# Fitting a minibinder to a DUF2442 domain

A protein surface that mixes opposite charges with small, uncharged residues poses an awkward chemical problem. A side chain attracted to one neighbor may be repelled by the next, and any polar group that gives up water needs a new hydrogen-bonding partner. The target here, a bacterial DUF2442 domain-containing protein, presented such a surface across its strands, loops and helices.

Target sequence: MSSLATNPDERVASVGFTEHDLVVGLMDGRRISVPLEWYPRLAHATPAQLRIWEISAGGYGIHWPELDENLSTEGLLRGAPAPAR

Starting minibinder, 66 residues: MDKELKKKLKKLEKIFKKYGLTPKEQKRLFNWFIDEVERYGEPVEETYEEFLPYAYLTIEEILRKR

All structures and effects on binding were computed, with each outcome judged from a predicted interface rather than measured. Each mutant was made from the working design, meaning the best design up to that point, and compared with it. Target residues are always identified as such; all others belong to the binder.

## Arg28 to Ala

The predicted interface for Arg28 to Ala was far worse than that of the starting design. From helix 2, Arg28 had hydrogen-bonded to target His63 and Asn70 while resting against the histidine. Alanine kept no stable contact, presumably because a methyl group could neither reach these strand residues nor bond to them. The swap was dropped.

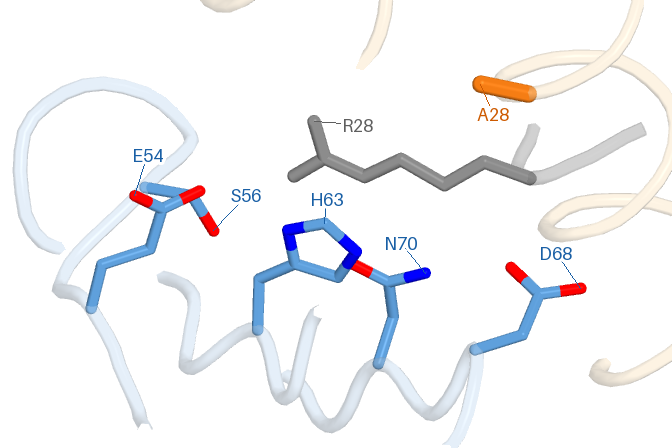
Arg28 to Ala near target His63 and Asn70, with the old side chain gray, the new one orange and target residues blue. The close-ups each come from a single predicted structure, whose polar contacts are dashed; the text follows the consensus of the predictions, so the two can differ.

## Glu42 to Gly and Glu61 to Arg

Consider Glu42 to Gly with Glu61 to Arg: the pair greatly hurt predicted binding. Glu42, in a loop, had formed a salt bridge with target Arg78. Glu61, in helix 3, had touched target Ser56 and hydrogen-bonded to the backbone of target Ala57 and Gly58. The mutant could not be placed reliably and was discarded. Losing either carboxylate might have been responsible.

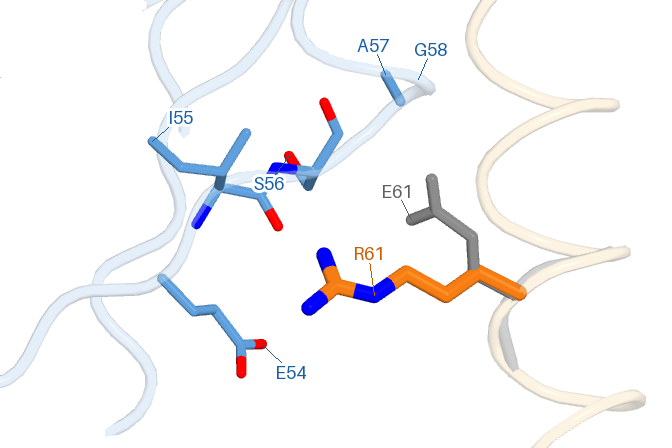
Glu61 to Arg, overlaid on the earlier design's pose, near target Ser56, Ala57 and Gly58.

## Leu57 to Trp

In the Leu57 to Trp mutant, the binder's modeled hold on the target was weaker. Leucine in helix 3 had rested against target Ala57, whereas tryptophan also reached target Gly58 and Tyr60. Arg39 gained contacts with target Ala82 and Pro83 as well. The added contacts did not explain the decline, though the bulky ring may have fitted awkwardly. Leucine stayed.

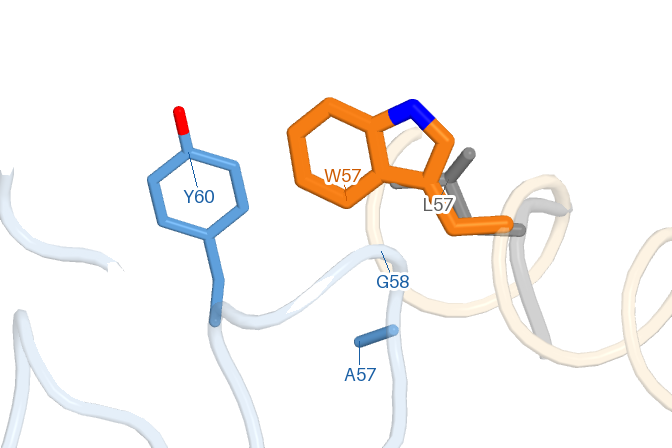
Leu57 to Trp beside target Ala57, Gly58 and Tyr60.

## Lys17 to Glu

With Lys17 to Glu introduced, predicted affinity held about steady. Neither side chain at this helix 1 position made a lasting contact with the target, which probably explained why reversing the charge mattered so little. The swap was not carried forward.

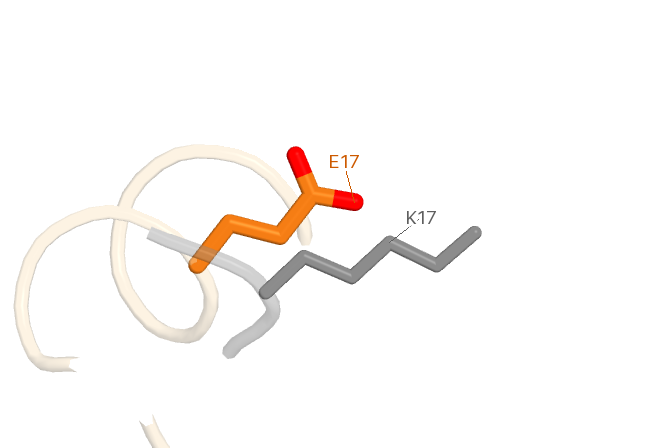
Lys17 to Glu, with no target residue close enough to be drawn.

## Arg28 to Asn

The Arg28 to Asn mutant was predicted to bind less strongly. Asparagine preserved the hydrogen bonds to target His63 and Asn70 and the packing against the histidine. Elsewhere, Asn31 settled against target Asp68, Arg39 left target Tyr39, and Glu50 no longer lay near target Glu74. The shorter side chain may have reached its partners only by shifting the interface. Arginine was retained.

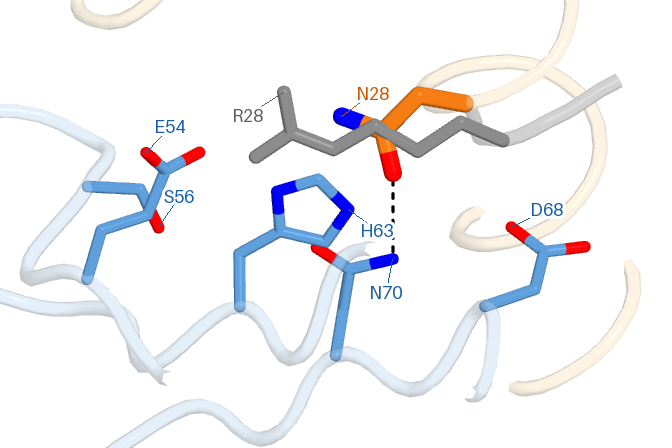
Arg28 to Asn near target His63, Asp68 and Asn70.

## Asp35 to Lys and Glu50 to Ile

The computed effect of Asp35 to Lys with Glu50 to Ile was a reduction in binding. In helix 2, Asp35 had formed a salt bridge with target Arg41, where lysine now set one positive charge against another. In helix 3, Ile50 touched target Glu74 but gave up the bridge to target Arg78. Glu42 lost its bridge to that arginine too, and Glu36 came near the like-charged target Glu74. Poorer charge pairing was a plausible cause, and neither swap was kept.

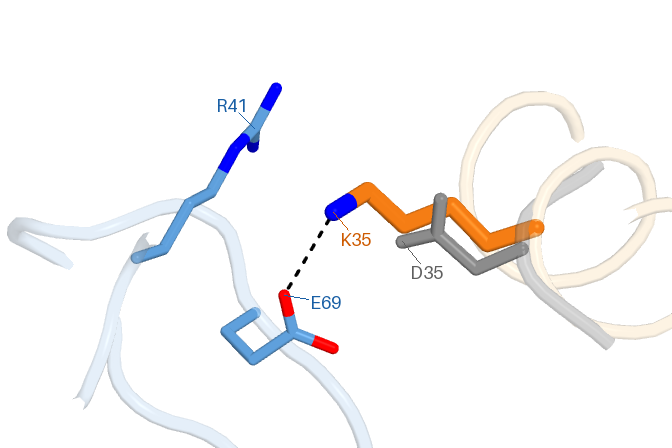
Asp35 to Lys near target Arg41 and Glu69.

## Arg28 to Ala and Tyr40 to Gln

The predicted interface for Arg28 to Ala with Tyr40 to Gln was far worse than that of the working design. The loop residue Tyr40 had lain against target Gly75, Arg78, Gly79 and Ala80, hydrogen-bonding to the backbone of the first. No dependable binding arrangement emerged, and the mutant was dropped. Because Ala28 alone had already been very damaging, glutamine's share could not be judged.

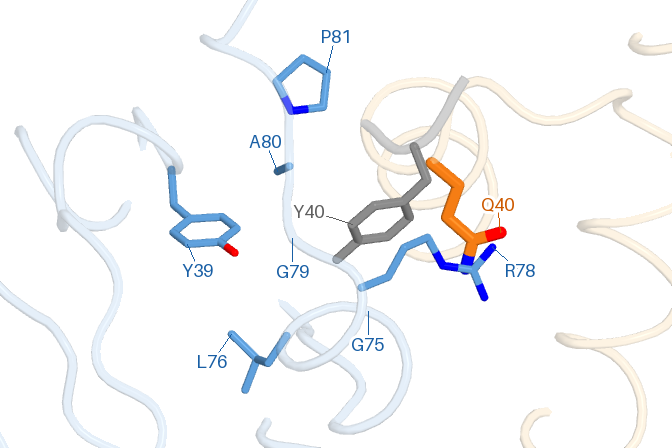
Tyr40 to Gln, overlaid on the earlier design's pose, near target Gly75, Arg78, Gly79 and Ala80.

## Arg28 to Trp and Glu50 to Lys

Consider Arg28 to Trp with Glu50 to Lys: the pair helped predicted binding. Tryptophan, which like arginine offers a flat surface and a hydrogen-bond donor, kept the bonds to target His63 and Asn70. It lay against target His63 and Ser56, while Glu61 lost contact with that serine.

Lys50 reversed the local electrostatics. Glutamate had paired with target Arg78 beside the like-charged target Glu74, whereas lysine paired with that glutamate and sat near the arginine. Either swap could have supplied the gain, and both entered the working design.

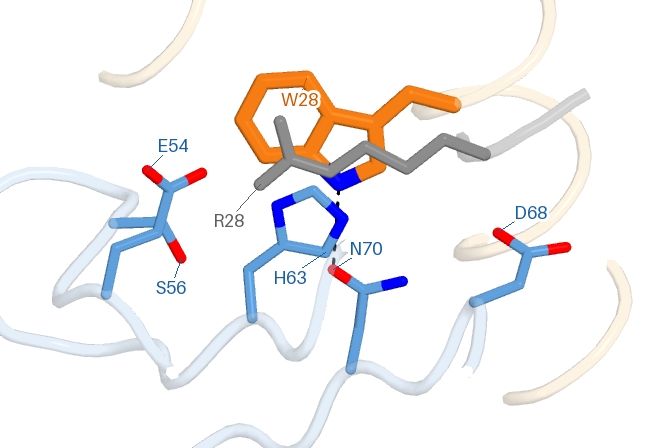
Arg28 to Trp near target Ser56, His63 and Asn70.

## Trp32 to Gln and Glu61 to Val

In the mutant combining Trp32 to Gln and Glu61 to Val, the modeled hold on the target was much weaker. Trp32 in helix 2 had covered target Ala57 and Asn70, and Glu61 had bonded to the backbone of target Ala57 and Gly58. The mutant's placement was uncertain, but glutamine's smaller surface and valine's lack of a polar side chain were both plausible costs. The pair was discarded.

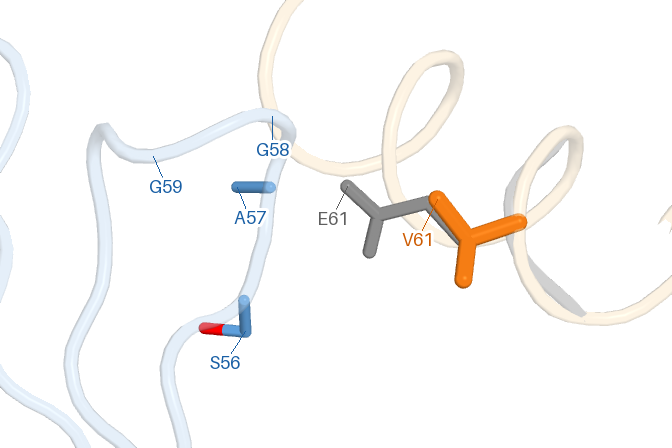
Glu61 to Val, overlaid on the earlier design's pose, near target Ala57 and Gly58.

## Trp28 to Ser and Arg39 to Asn

With Trp28 to Ser and Arg39 to Asn introduced, predicted affinity fell sharply. Trp28 had engaged target Ser56, His63 and Asn70. Arg39, in helix 2, had formed a salt bridge with target Glu69, bonded to the backbone of target Asn70 and touched target Tyr39. The replacements may have been too short for these roles, although no trustworthy complex was available to show it. Neither was kept.

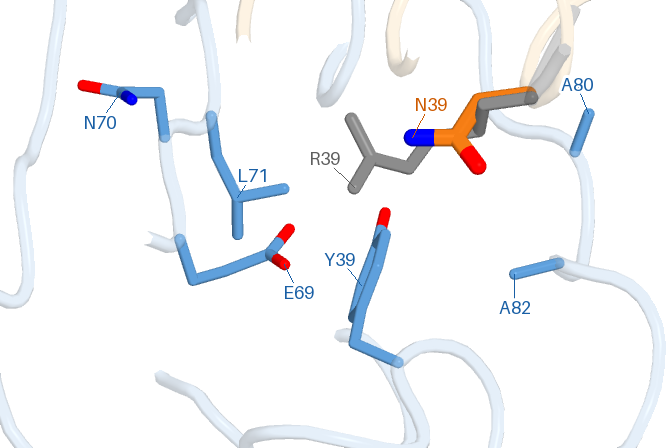
Arg39 to Asn near target Tyr39, Glu69 and Asn70.

## Glu36 to Met and Tyr40 to Glu

The mutant carrying Glu36 to Met and Tyr40 to Glu was predicted to bind more strongly. Glu36 in helix 2 had only grazed target Asn70 and Ser72, and methionine made no persistent contact. Tyr40 had rested on target Gly75, Arg78 and Pro81. Glutamate still lay against the arginine and added a salt bridge to it, despite the nearby target Glu74. Trp32 also gained contact with target Gly61.

The new ion pair may have helped, as may removing a poorly partnered charge at position 36. Both swaps joined the working design.

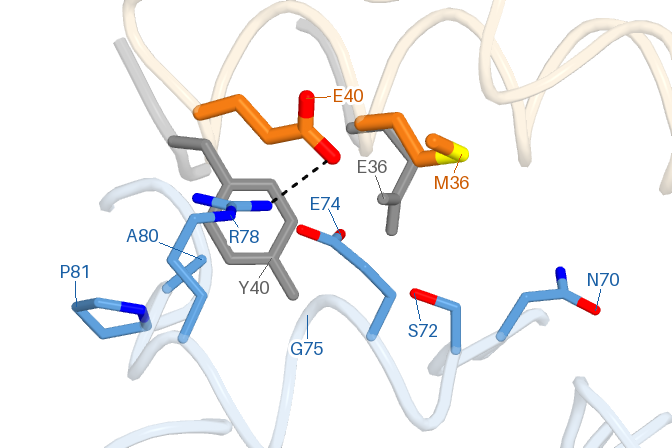
Tyr40 to Glu and Glu36 to Met near target Asn70, Ser72, Glu74 and Arg78.

## Arg39 to Leu

The computed effect of Arg39 to Leu was a large reduction in binding. Although close to the positive target Arg41, Arg39 had paired with target Glu69, bonded to the backbone of target Asn70 and leaned on target Pro81 and Ala82. The mutant could not be positioned with confidence. Leucine's inability to replace either polar interaction was a likely cause, and arginine stayed.

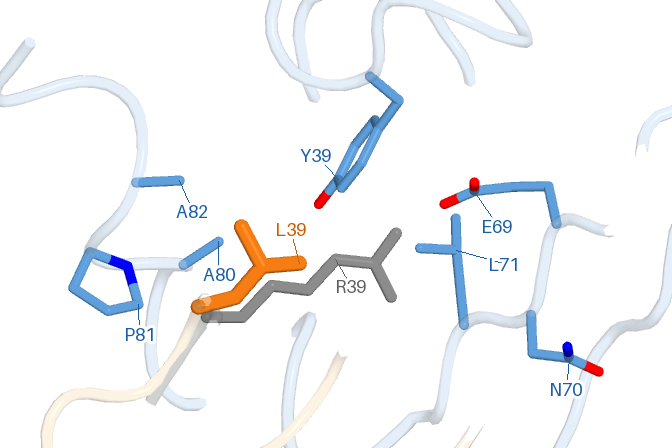
Arg39 to Leu near target Glu69, Asn70, Pro81 and Ala82.

## Glu13 to Lys

The predicted interface for Glu13 to Lys was about as good as that of the working design. As at position 17, neither residue engaged the target consistently, suggesting that these helix 1 charges had little influence. The working design was left unchanged.

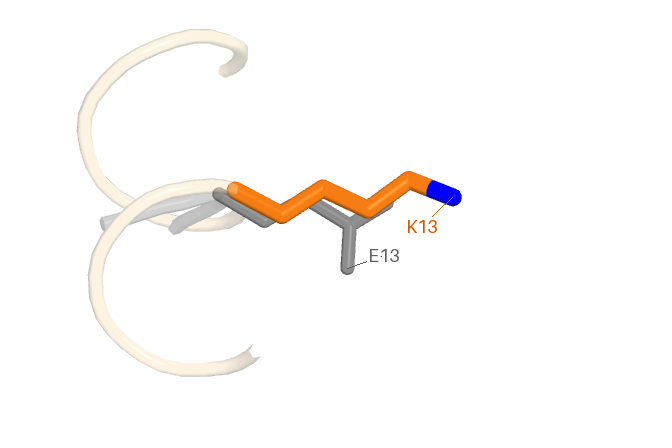
Glu13 to Lys, with no target residue close enough to be drawn.

## Asp35 to Glu

Consider Asp35 to Glu: it greatly hurt predicted binding. Both acids formed a salt bridge with target Arg41 and lay near target Glu69, while Arg39 no longer sat close to that arginine in the mutant. These contacts did not explain the loss. One extra methylene may have disturbed the spacing within this cluster of charges. Aspartate was retained.

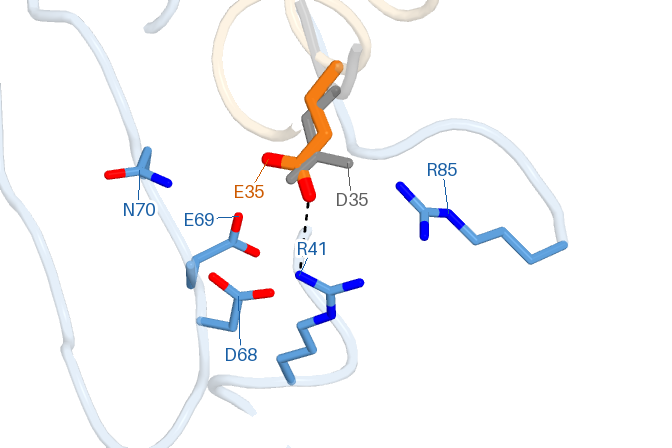
Asp35 to Glu near target Arg41, Asp68 and Glu69.

## Asp35 to Phe

In the Asp35 to Phe mutant, the modeled hold on the target was much weaker. The ring found target Pro83, but the salt bridge to target Arg41 vanished, and Arg39 again lost its proximity to that arginine. A nonpolar contact apparently could not substitute for a well-placed ion pair, and the swap was dropped.

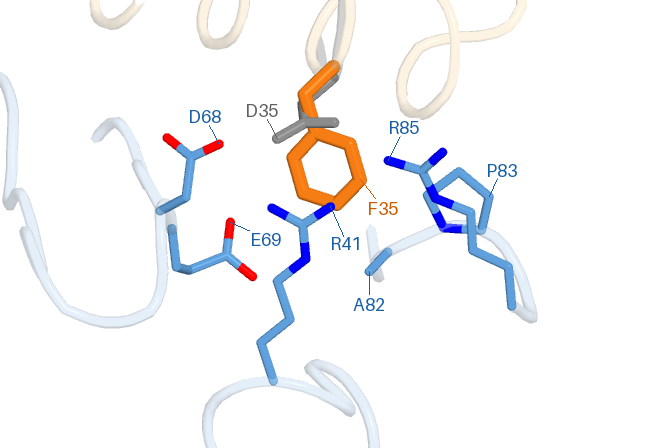
Asp35 to Phe near target Arg41, Glu69 and Pro83.

## Trp28 to Arg and Glu40 to Asp

With Trp28 to Arg and Glu40 to Asp introduced, predicted affinity held roughly steady. Arginine reproduced tryptophan's contacts with target His63 and Asn70, and aspartate kept the bridge to target Arg78 without approaching target Glu74. Glu61 regained target Ser56, while Thr58 lost a hydrogen bond to the backbone of target Ala57. Both replacements seemed serviceable, although opposing effects could have canceled. Neither was carried forward.

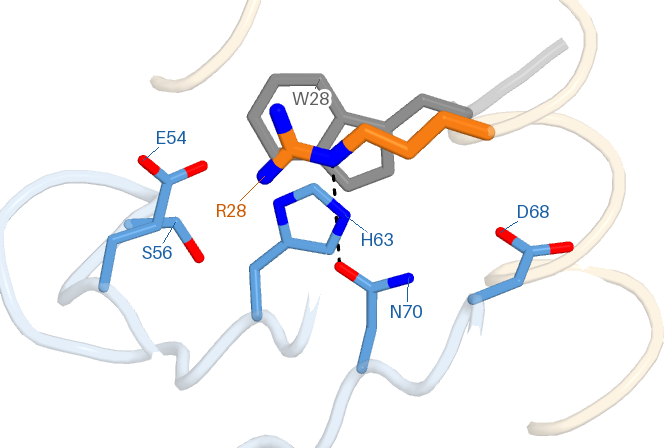
Trp28 to Arg near target Ser56, His63 and Asn70.

## Trp32 to Lys and Leu57 to Thr

The mutant carrying Trp32 to Lys and Leu57 to Thr was predicted to bind much less strongly. Trp32 had covered target Ala57, Gly61 and Asn70, while Leu57 met the same alanine from helix 3. No reliable complex emerged, but a charged side chain and a small polar one may have been poor substitutes for this nonpolar cover. Both swaps were dropped.

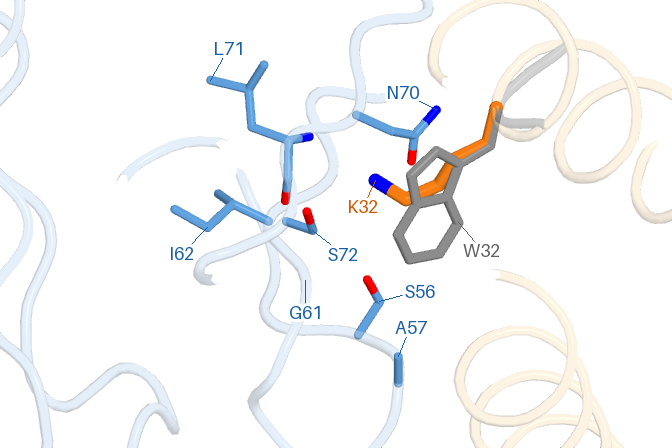
Trp32 to Lys, overlaid on the earlier design's pose, near target Ala57, Gly61 and Asn70.

## Gly41 to Pro

The computed effect of Gly41 to Pro was an improvement in binding. Glycine had made no stable target contact, and proline only brushed target Arg78, too little to explain the gain readily. Because proline restricts backbone motion, it may have steadied the loop that presented Glu40 to that arginine. The swap was kept.

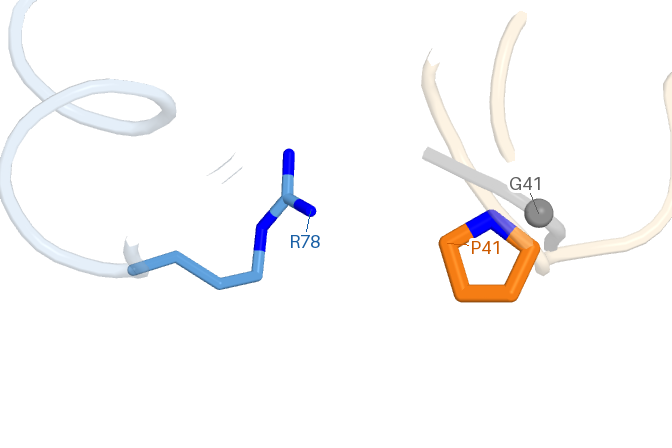
Gly41 to Pro near target Arg78.

## What the predictions favored

The best design overall combined Arg28 to Trp, Glu36 to Met, Tyr40 to Glu, Gly41 to Pro and Glu50 to Lys. Its interface was confidently predicted and ranked far above that of the starting design.

Final minibinder: MDKELKKKLKKLEKIFKKYGLTPKEQKWLFNWFIDMVEREPEPVEETYEKFLPYAYLTIEEILRKR

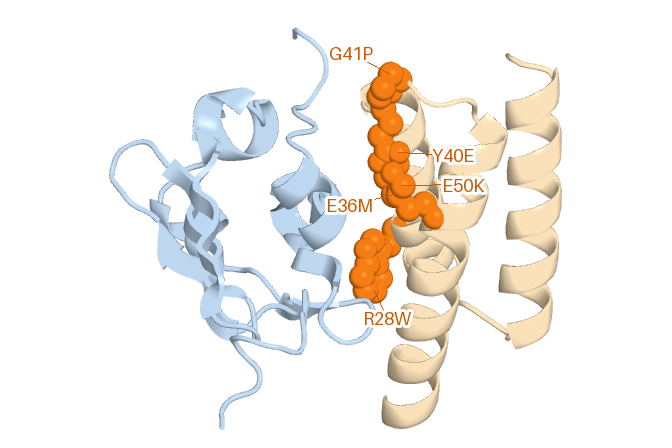
The whole final complex, with the target pale blue, the binder pale orange and the side chains that differ from the start shown as orange spheres.

Helix 2 carried much of the modeled interface. At position 28, the predictions favored a large, flat hydrogen-bond donor, tryptophan or arginine, against target His63 and Asn70. They also favored the short acid Asp35 opposite target Arg41 and the long, positive Arg39 opposite target Glu69. Lys27 and Asn31 engaged target Asp68 but were never varied.

Around target Ala57, the favored arrangement was nonpolar cover from Trp32, Tyr54 and Leu57, with Thr58 and Glu61 hydrogen-bonding to the target backbone, although only Leu57 was tested alone. Near the target's helical Glu74 and Arg78, it was a base at position 50 for the glutamate and an acid at position 40 for the arginine, each introduced alongside another swap, plus a loop proline at position 41.

The predictions argued against small side chains at position 28, longer or bulkier ones at 35, uncharged ones at 39 and a large ring at 57. On this surface, they favored matching both the charge and the reach of each side chain over simply adding contacts.